Student: The target is a peptidoglycan recognition protein family domain-containing protein from Candidatus Nealsonbacteria.

Target sequence: MKKIVFFLTPLLLVSSGEMKDRKNTEVLIIHHSDTEEGNVEAFRRFHKDEYGWPDVGYHFVVTNGKGGEDGQIQIGRSLEKIGAHAKARGRNSNSVGICLVGENQFTEKQIQNCFILVAFLCHKYGFEPSEKTVQRHHEKCPGPGLDLQYIIENAKWYKEEYF

Starting minibinder: MRSREEMVDAFFRYFGDPERLERAERALERIRRNTGMPDDLARLAREFLRAVRSGDREAALELYENDDVEMYLILIFAQVIAEEQ

In silico complex, binder last:
């Protein structure tokens, strides 16, 4: 009985996953979905069904009109939990993951709503928008159409305007 | 850093305008539909907006201490700002 439970239980626990508490927030990481369309529920289902994760890997998803309203910010994994979006960079445990639906280009509303969200999260976590605190996932994510400096500069302006 | 009081104060400043507060109530409903916000969290977010309407800063601060409620209130705020652009 114990051996049968151990074979099933360890696999199920790993498949259904542990969402450990995220105790430190130092950086916001911007991703693309690398899909033409999508929404948080589609990504949640994919991550759960295909990867066996307990929830979607991102904390936020910003849709582009193809799968959700253009610029709509959708909630993924709880902010209190470590995400599954930056494992290769070792940054899941200290970051919030924001995913823009798209491949290499993003709508004006996606970019605008992204930098407003970034401003509010920077205020929430008590840091200034900068290249240290607001980062790309890596060189090819979120792709060449995302201007990170534009997001940082506008996030600075909105943070100052409202706080 | 104690950012929560500053965020609640920003809510009171921005949504002291009745038209903006009405937009916040509509944004809450859109976010509910689009994100599957739990009914309990939606009720608490509505209580927060009522506290803003009535000027009850202490009630708003208590509600804002719930991290899940805070997250949805941030989205509501951001969405209303975005709609005014």
């Amino acid at each position: 009985m114990k051996k049968i439970v151990f074979f099933l239980t360890p696999l199920l626990l790993v498949s259904s996953g542990e969402m450990k508490d995220r105790k430190n927030t130092e950086v916001l990481i911007i991703h693309h979905s690398d899909t033409e369309e999508g929404n948080v529920e589609a990504f949640r289902r994919f991550h759960k069904d295909e990867y066996g994760w307990p929830d979607v890997g991102y904390h936020f998803v910003v849709t582009n009109g193809k799968g959700g309203e253009d610029g709509q910010i959708q909630i993924g994994r709880s902010l209190e939990k470590i995400g599954a979006h930056a494992k290769a960079r070792g940054r899941n445990s200290n970051s919030v993951g924001i995913c823009l639906v798209g491949e290499n280009q993003f709508t004006e509303k996606q970019i605008q709503n992204c930098f407003i969200l970034v401003a509010f999260l920077c205020h929430k976590y008590g840091f200034e928008p900068s290249e240290k605190t607001v980062q790309r996932h890596h060189e090819k994510c979120p792709g060449p159409g995302l201007d990170l400096q534009y997001i940082i500069e506008n996030a600075k302006w909105y943070k100052e305007e409202y706080f | 850093m104690r950012s929560r009081e500053e965020m609640v104060d920003a809510f009171f400043r921005y949504f002291g305008d009745p038209e903006r507060l009405e937009r916040a109530e509509r944004a809450l409903e859109r976010i509910r539909r689009n994100t599957g916000m739990p009914d309990d969290l939606a009720r608490l977010a509505r209580e927060f907006l009522r506290a803003v309407r009535s000027g009850d800063r202490e009630a708003a601060l208590e509600l804002y201490e719930n991290d899940d409620v805070e997250m949805y209130l941030i989205l509501i705020f951001a969405q209303v700002i975005a709609e005014e652009q």

Tutor: All structures and outcomes here are computed predictions, not experimental measurements.

Student: What does the first step, N34T in the binder, do?

Tutor: Its predicted effect is positive. The shorter threonine keeps asparagine's hydrogen bond to target Q72 but drops the packing, and binder T35 loses its packing on target Q74. These contacts don't explain the gain. This design becomes the incumbent, the best so far.

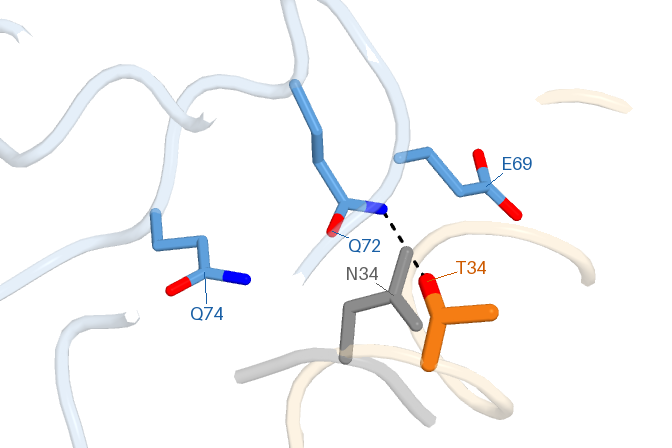
N34T beside target E69, Q72 and Q74, with the old side chain gray, the new one orange and target residues blue. Dashes in these pictures mark polar contacts in a single prediction; the discussion ignores those that don't recur across predictions.

Student: What about M71Q?

Tutor: It is predicted to improve binding and is carried forward. Methionine lay against target F60, L79 and K124. Glutamine still packs on F60 and L79, adds I75 and S78, and hydrogen-bonds to the target backbone at H59, R77 and L79. Its amide probably satisfies polar groups that methionine cannot, though contacts also shift near the binder's N-terminus.

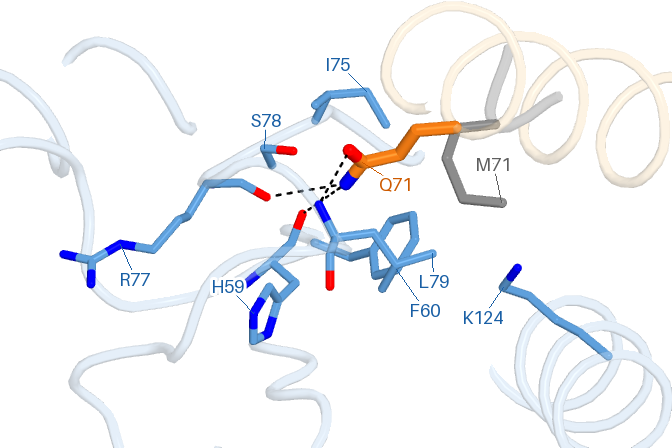
M71Q with target H59, F60, I75, R77, S78, L79 and K124.

Student: And D67K, Q71L, F77I and I81L together?

Tutor: The predicted effect is strongly negative, so the incumbent stays. Binder L71 packs but cannot make glutamine's hydrogen bonds, and I77 loses the ring's contact with target F120. Binder K67 removes a like-charge pairing with target E80 yet hardly reaches it, while L81 keeps isoleucine's partners. The losses at 71 and 77 are plausible causes, but neither is isolated.

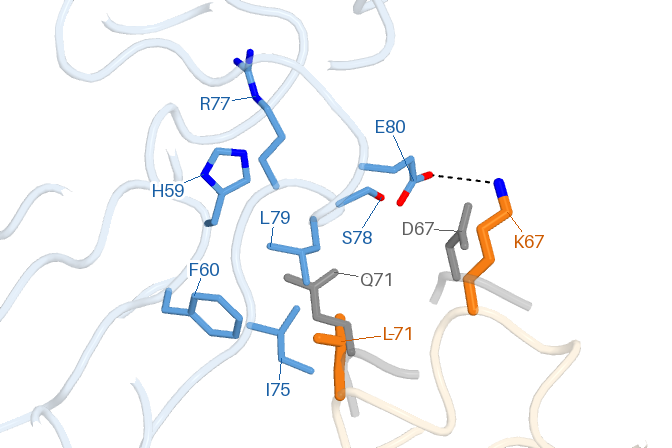
Q71L and D67K with target H59, F60, I75, R77, S78, L79 and E80.

Student: How do Y64F, D68S, Y72F and A78Y fare?

Tutor: They are predicted to impair binding and are dropped. Binder Y78 reaches target N113 and bonds to the I73 backbone, where alanine made little contact. However, S68 gives up the hydrogen bond to target S78, F72 only grazes target I75, and binder Q71 loses some backbone bonds. Position 64 has no stable contact either way. Tyrosine may be too bulky at 78, but the blame could lie elsewhere.

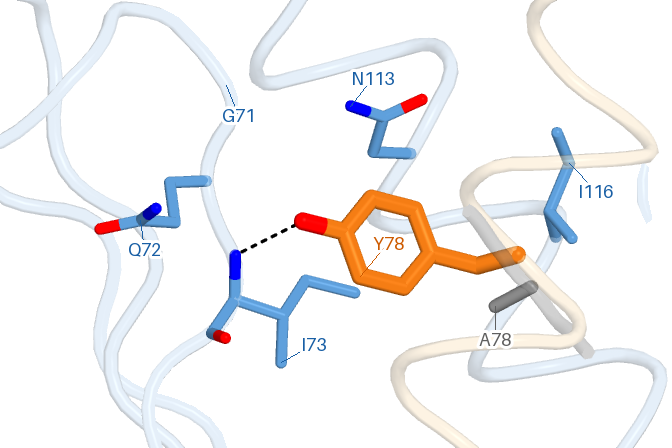
A78Y with target G71, Q72, I73, N113 and I116.

Student: What happens with T35Q?

Tutor: The predicted effect is neutral, and it isn't kept. Threonine only brushed target Q72 and Q74. The longer glutamine packs on Q74 and hydrogen-bonds to the target strand's backbone at I73 and I75, so extra bonds need not bring a gain.

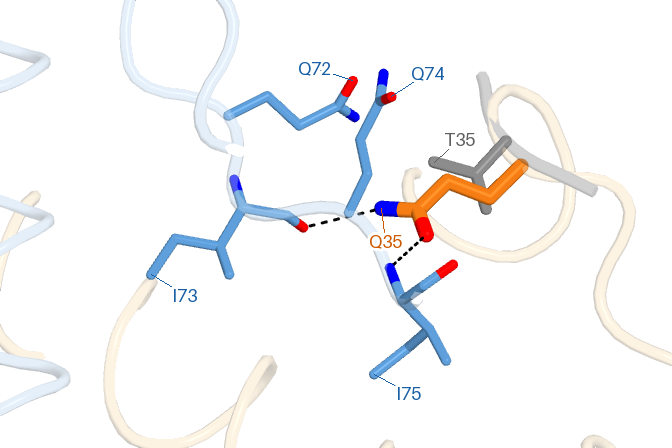
T35Q with target Q72, I73, Q74 and I75.

Student: Suppose we combine L75N, F77Y, A82K and Q85M?

Tutor: That is predicted to impair binding severely, and the incumbent stands. Binder N75 bonds to the target's I73 backbone but loses leucine's contact with F60, leaving a polar group among hydrophobic side chains. Binder M85 forfeits hydrogen bonds to target Y158 and Y162. New bonds form from binder Y77 to target Y158 and from binder K82 to the target's D70 backbone. Burying asparagine may be costly, though this step cannot separate the causes.

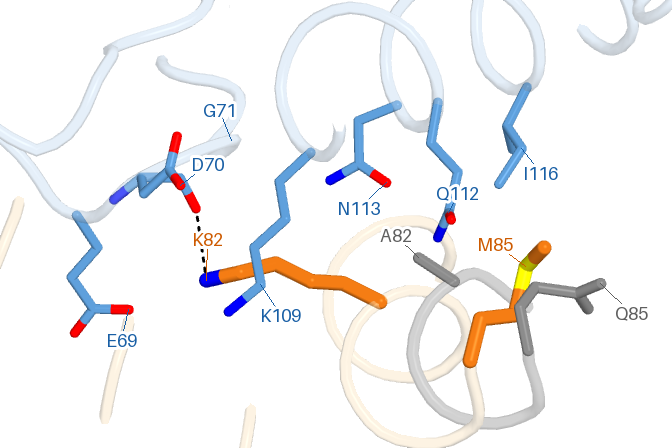
Q85M and A82K with target E69, D70, G71, K109, Q112, N113 and I116.

Student: What does Y64F do alone?

Tutor: Predicted binding is essentially unchanged, and the incumbent keeps tyrosine. Neither ring touches the target consistently. This suggests the other substitutions caused the fourth step's decline.

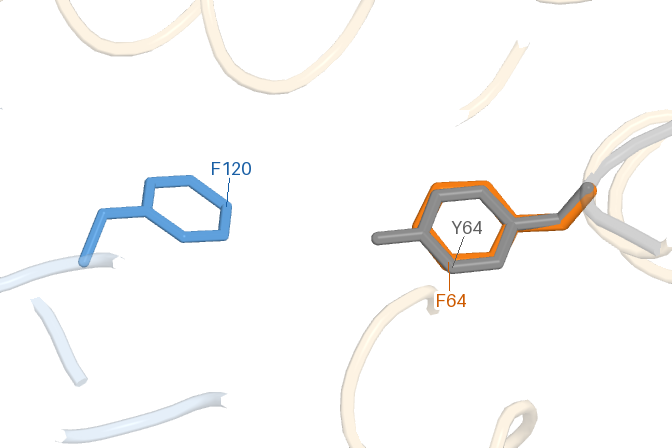
Y64F with target F120.

Student: How about A10N, F11M, Y14W and E70K?

Tutor: Their net predicted effect is negligible, so none is kept. Binder N10 gains a hydrogen bond to target H123, M11 keeps phenylalanine's contact with target F120, and the larger W14 spreads onto target F120 and F163. Binder K70 trades a salt bridge with target K124 for one with E80, but now has a like charge nearby. Gains and losses may cancel.

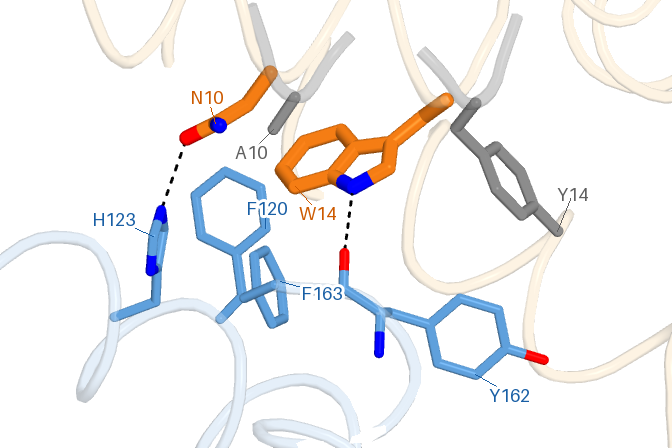
Y14W and A10N with target F120, H123, Y162 and F163.

Student: And A10S, Y14L, T35Q and A78V?

Tutor: This set is predicted to improve binding and becomes the incumbent. Binder V78 packs against target I73, N113, I116 and L117, a largely hydrophobic patch that alanine scarcely reached. Binder S10 hydrogen-bonds to target H123, L14 touches target F163 as well as Y162, and Q35 bonds to the target's I73 backbone. Meanwhile, binder Q71 loses its contacts with target H59 and F60. Since T35Q was neutral alone, the others probably matter. Valine's fit is an appealing explanation, but it isn't tested separately.

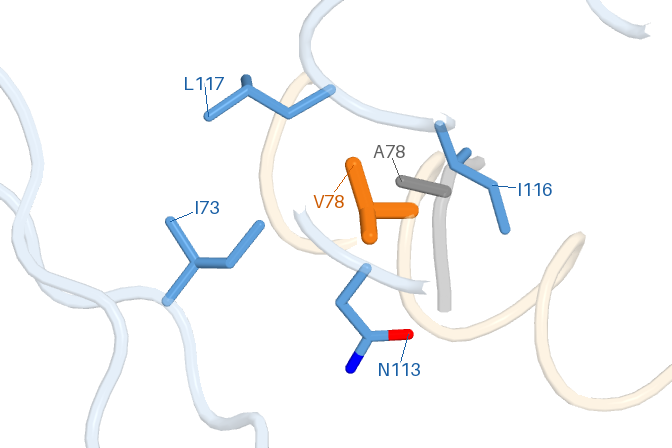
A78V with target I73, N113, I116 and L117.

Student: What does M1L change?

Tutor: Very little in predicted binding, so methionine stays. Leucine preserves the packing and the backbone-to-backbone hydrogen bond with target Y125, and also touches target K124.

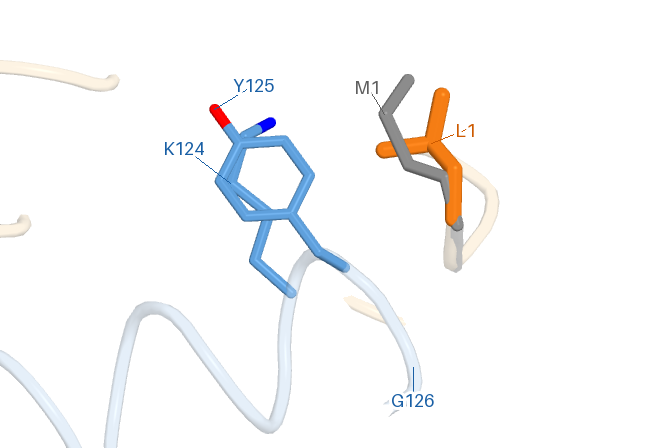
M1L with target K124, Y125 and G126.

Student: And a polar residue there, M1N?

Tutor: The predicted effect is again neutral, and it is set aside. Packing on target Y125 disappears while the backbone bond survives, suggesting that this side chain contributes little.

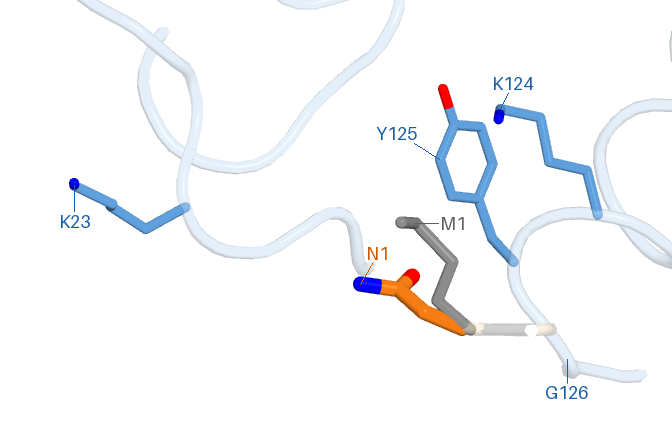
M1N with target K23, K124, Y125 and G126.

Student: What about Y72R?

Tutor: It is predicted neither to improve nor to impair binding, so tyrosine remains. Arginine rests on target I75 as the ring did, presumably using its long hydrocarbon stem.

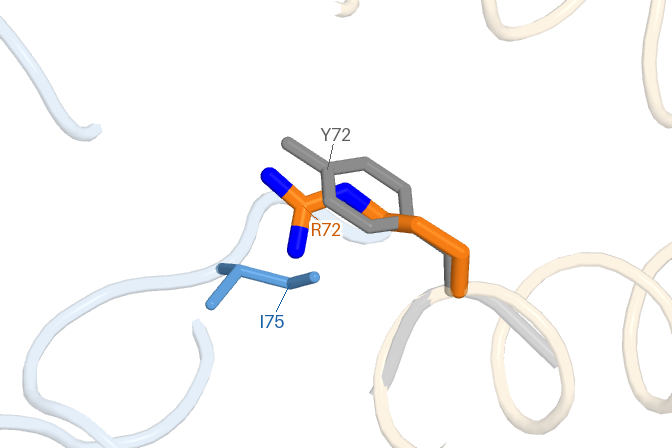
Y72R with target I75.

Student: How does I81T fare?

Tutor: The incumbent holds, with no appreciable predicted effect. Threonine, branched like isoleucine, still packs on target I116, Y158 and Y162. Binder Q85 loses its hydrogen bond to target Y158 at no evident net cost.

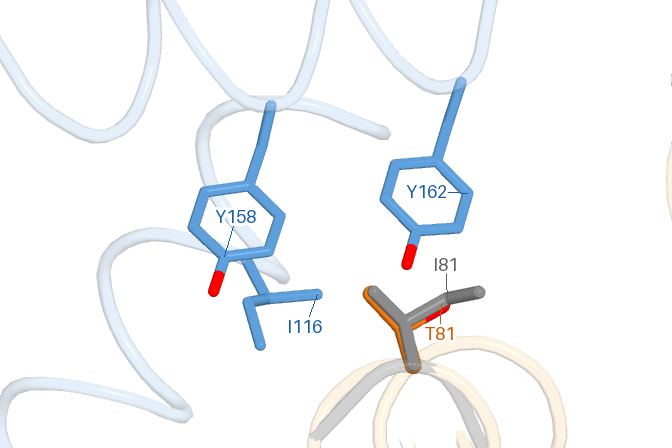
I81T with target I116, Y158 and Y162.

Student: And S10P?

Tutor: Predicted binding stays about level, and serine is retained. Proline cannot make serine's hydrogen bond to target H123, but packs on H123 and F163. The binder's N-terminus loses bonds while others form nearby, so this region seems adaptable.

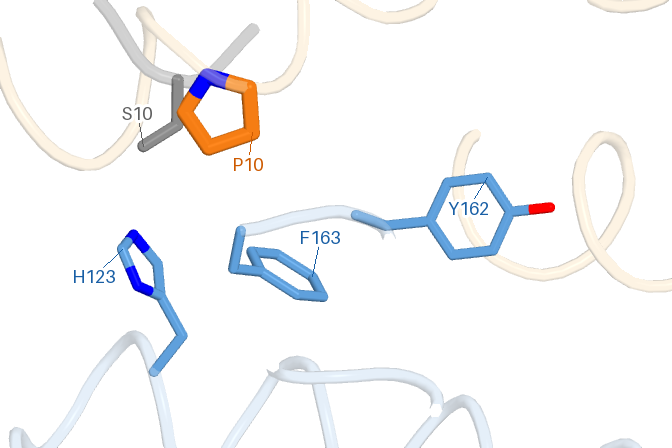
S10P with target H123, Y162 and F163.

Student: What follows from L14N, D40A, E70R and F77M?

Tutor: The predicted effect is neutral, leaving the incumbent in place. Binder N14 exchanges aromatic contacts for a bond to the target's Y162 backbone, and R70 loses the salt bridge to target K124. Binder M77 releases target I116 but still covers F120 and F163, so a ring seems optional there. Position 40 has no stable target contact before or after.

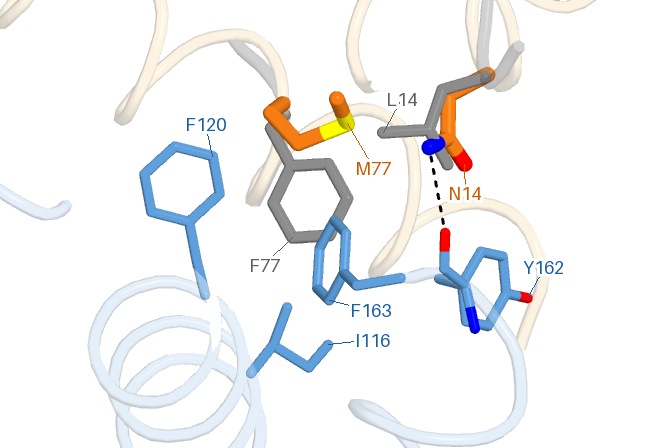
F77M and L14N with target I116, F120, Y162 and F163.

Student: And M7Q, Y64F, F77H and E84A?

Tutor: Together they make little predicted difference and aren't adopted. Binder Q7 hydrogen-bonds to target K124 but gives up methionine's packing on F120 and H123. Binder A84 loses the bond to target Y162, and F64 makes no lasting contact. Like methionine, histidine at 77 still reaches target F120 and F163.

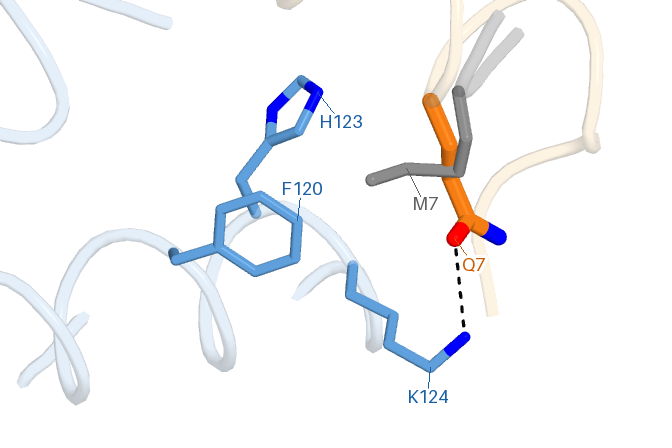
M7Q with target F120, H123 and K124.

Student: What does T34K do?

Tutor: Its predicted effect is about nil, so threonine stays. Lysine loses the hydrogen bond to target Q72 and only skims Q72 and the acidic E69, forming no salt bridge. That bond therefore seems dispensable, and the first step's gain remains unexplained.

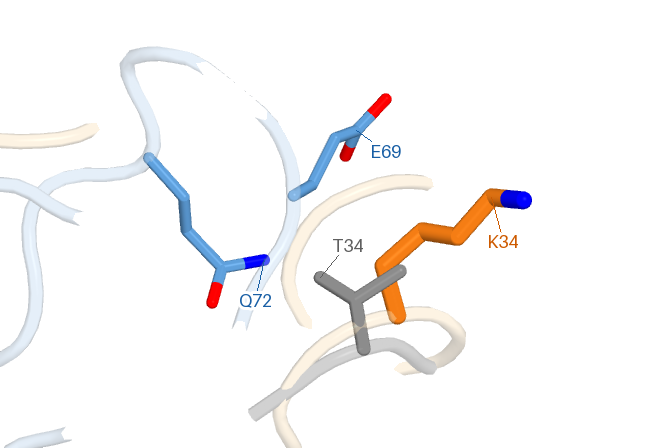
T34K with target E69 and Q72.

Student: Which design is best overall?

Tutor: The incumbent from the ninth step, carrying A10S, Y14L, N34T, T35Q, M71Q and A78V. It is predicted to bind far better than the start, with a confidently modelled interface.

Final sequence: MRSREEMVDSFFRLFGDPERLERAERALERIRRTQGMPDDLARLAREFLRAVRSGDREAALELYENDDVEQYLILIFVQVIAEEQ

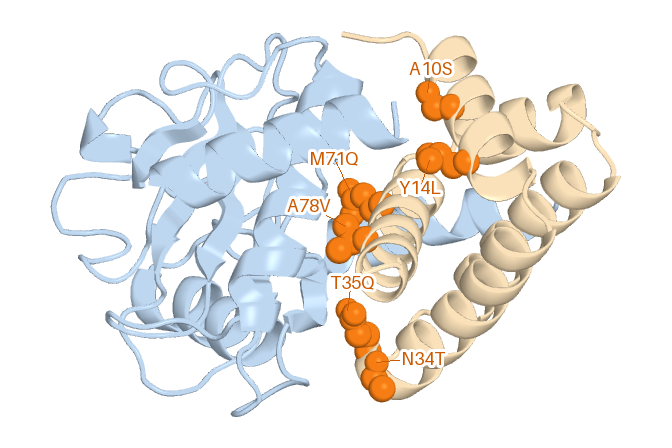
The final complex, with the target pale blue, the binder pale orange and side chains that differ from the start as orange spheres.

Student: So what does this target want from a binder?

Tutor: The predictions favor a mostly hydrophobic helix face with well-placed polar groups. Binder I74, L75, F77, V78 and I81 cover target F60, I73, I75, I116, L117, F120, Y158, Y162 and F163. Position 77 appears to need enough reach for F120, 78 seems suited to a compact hydrophobic residue, and 81 accepts threonine.

At binder position 71, glutamine, which bonds to the target backbone around L79, is favored over methionine. Threonine is favored over asparagine at 34. Binder S10, L14 and Q35 add contacts around the edges, though their individual benefit is unproven, and positions 1, 10, 64 and 72 tolerate the single substitutions tried.

The predictions argue against the combinations that put leucine at 71 with isoleucine at 77, asparagine at 75 with methionine at 85, or tyrosine at 78 with serine at 68. Each came with other substitutions, so these are cautions about sets. Added hydrogen bonds alone are no guarantee of better predicted binding.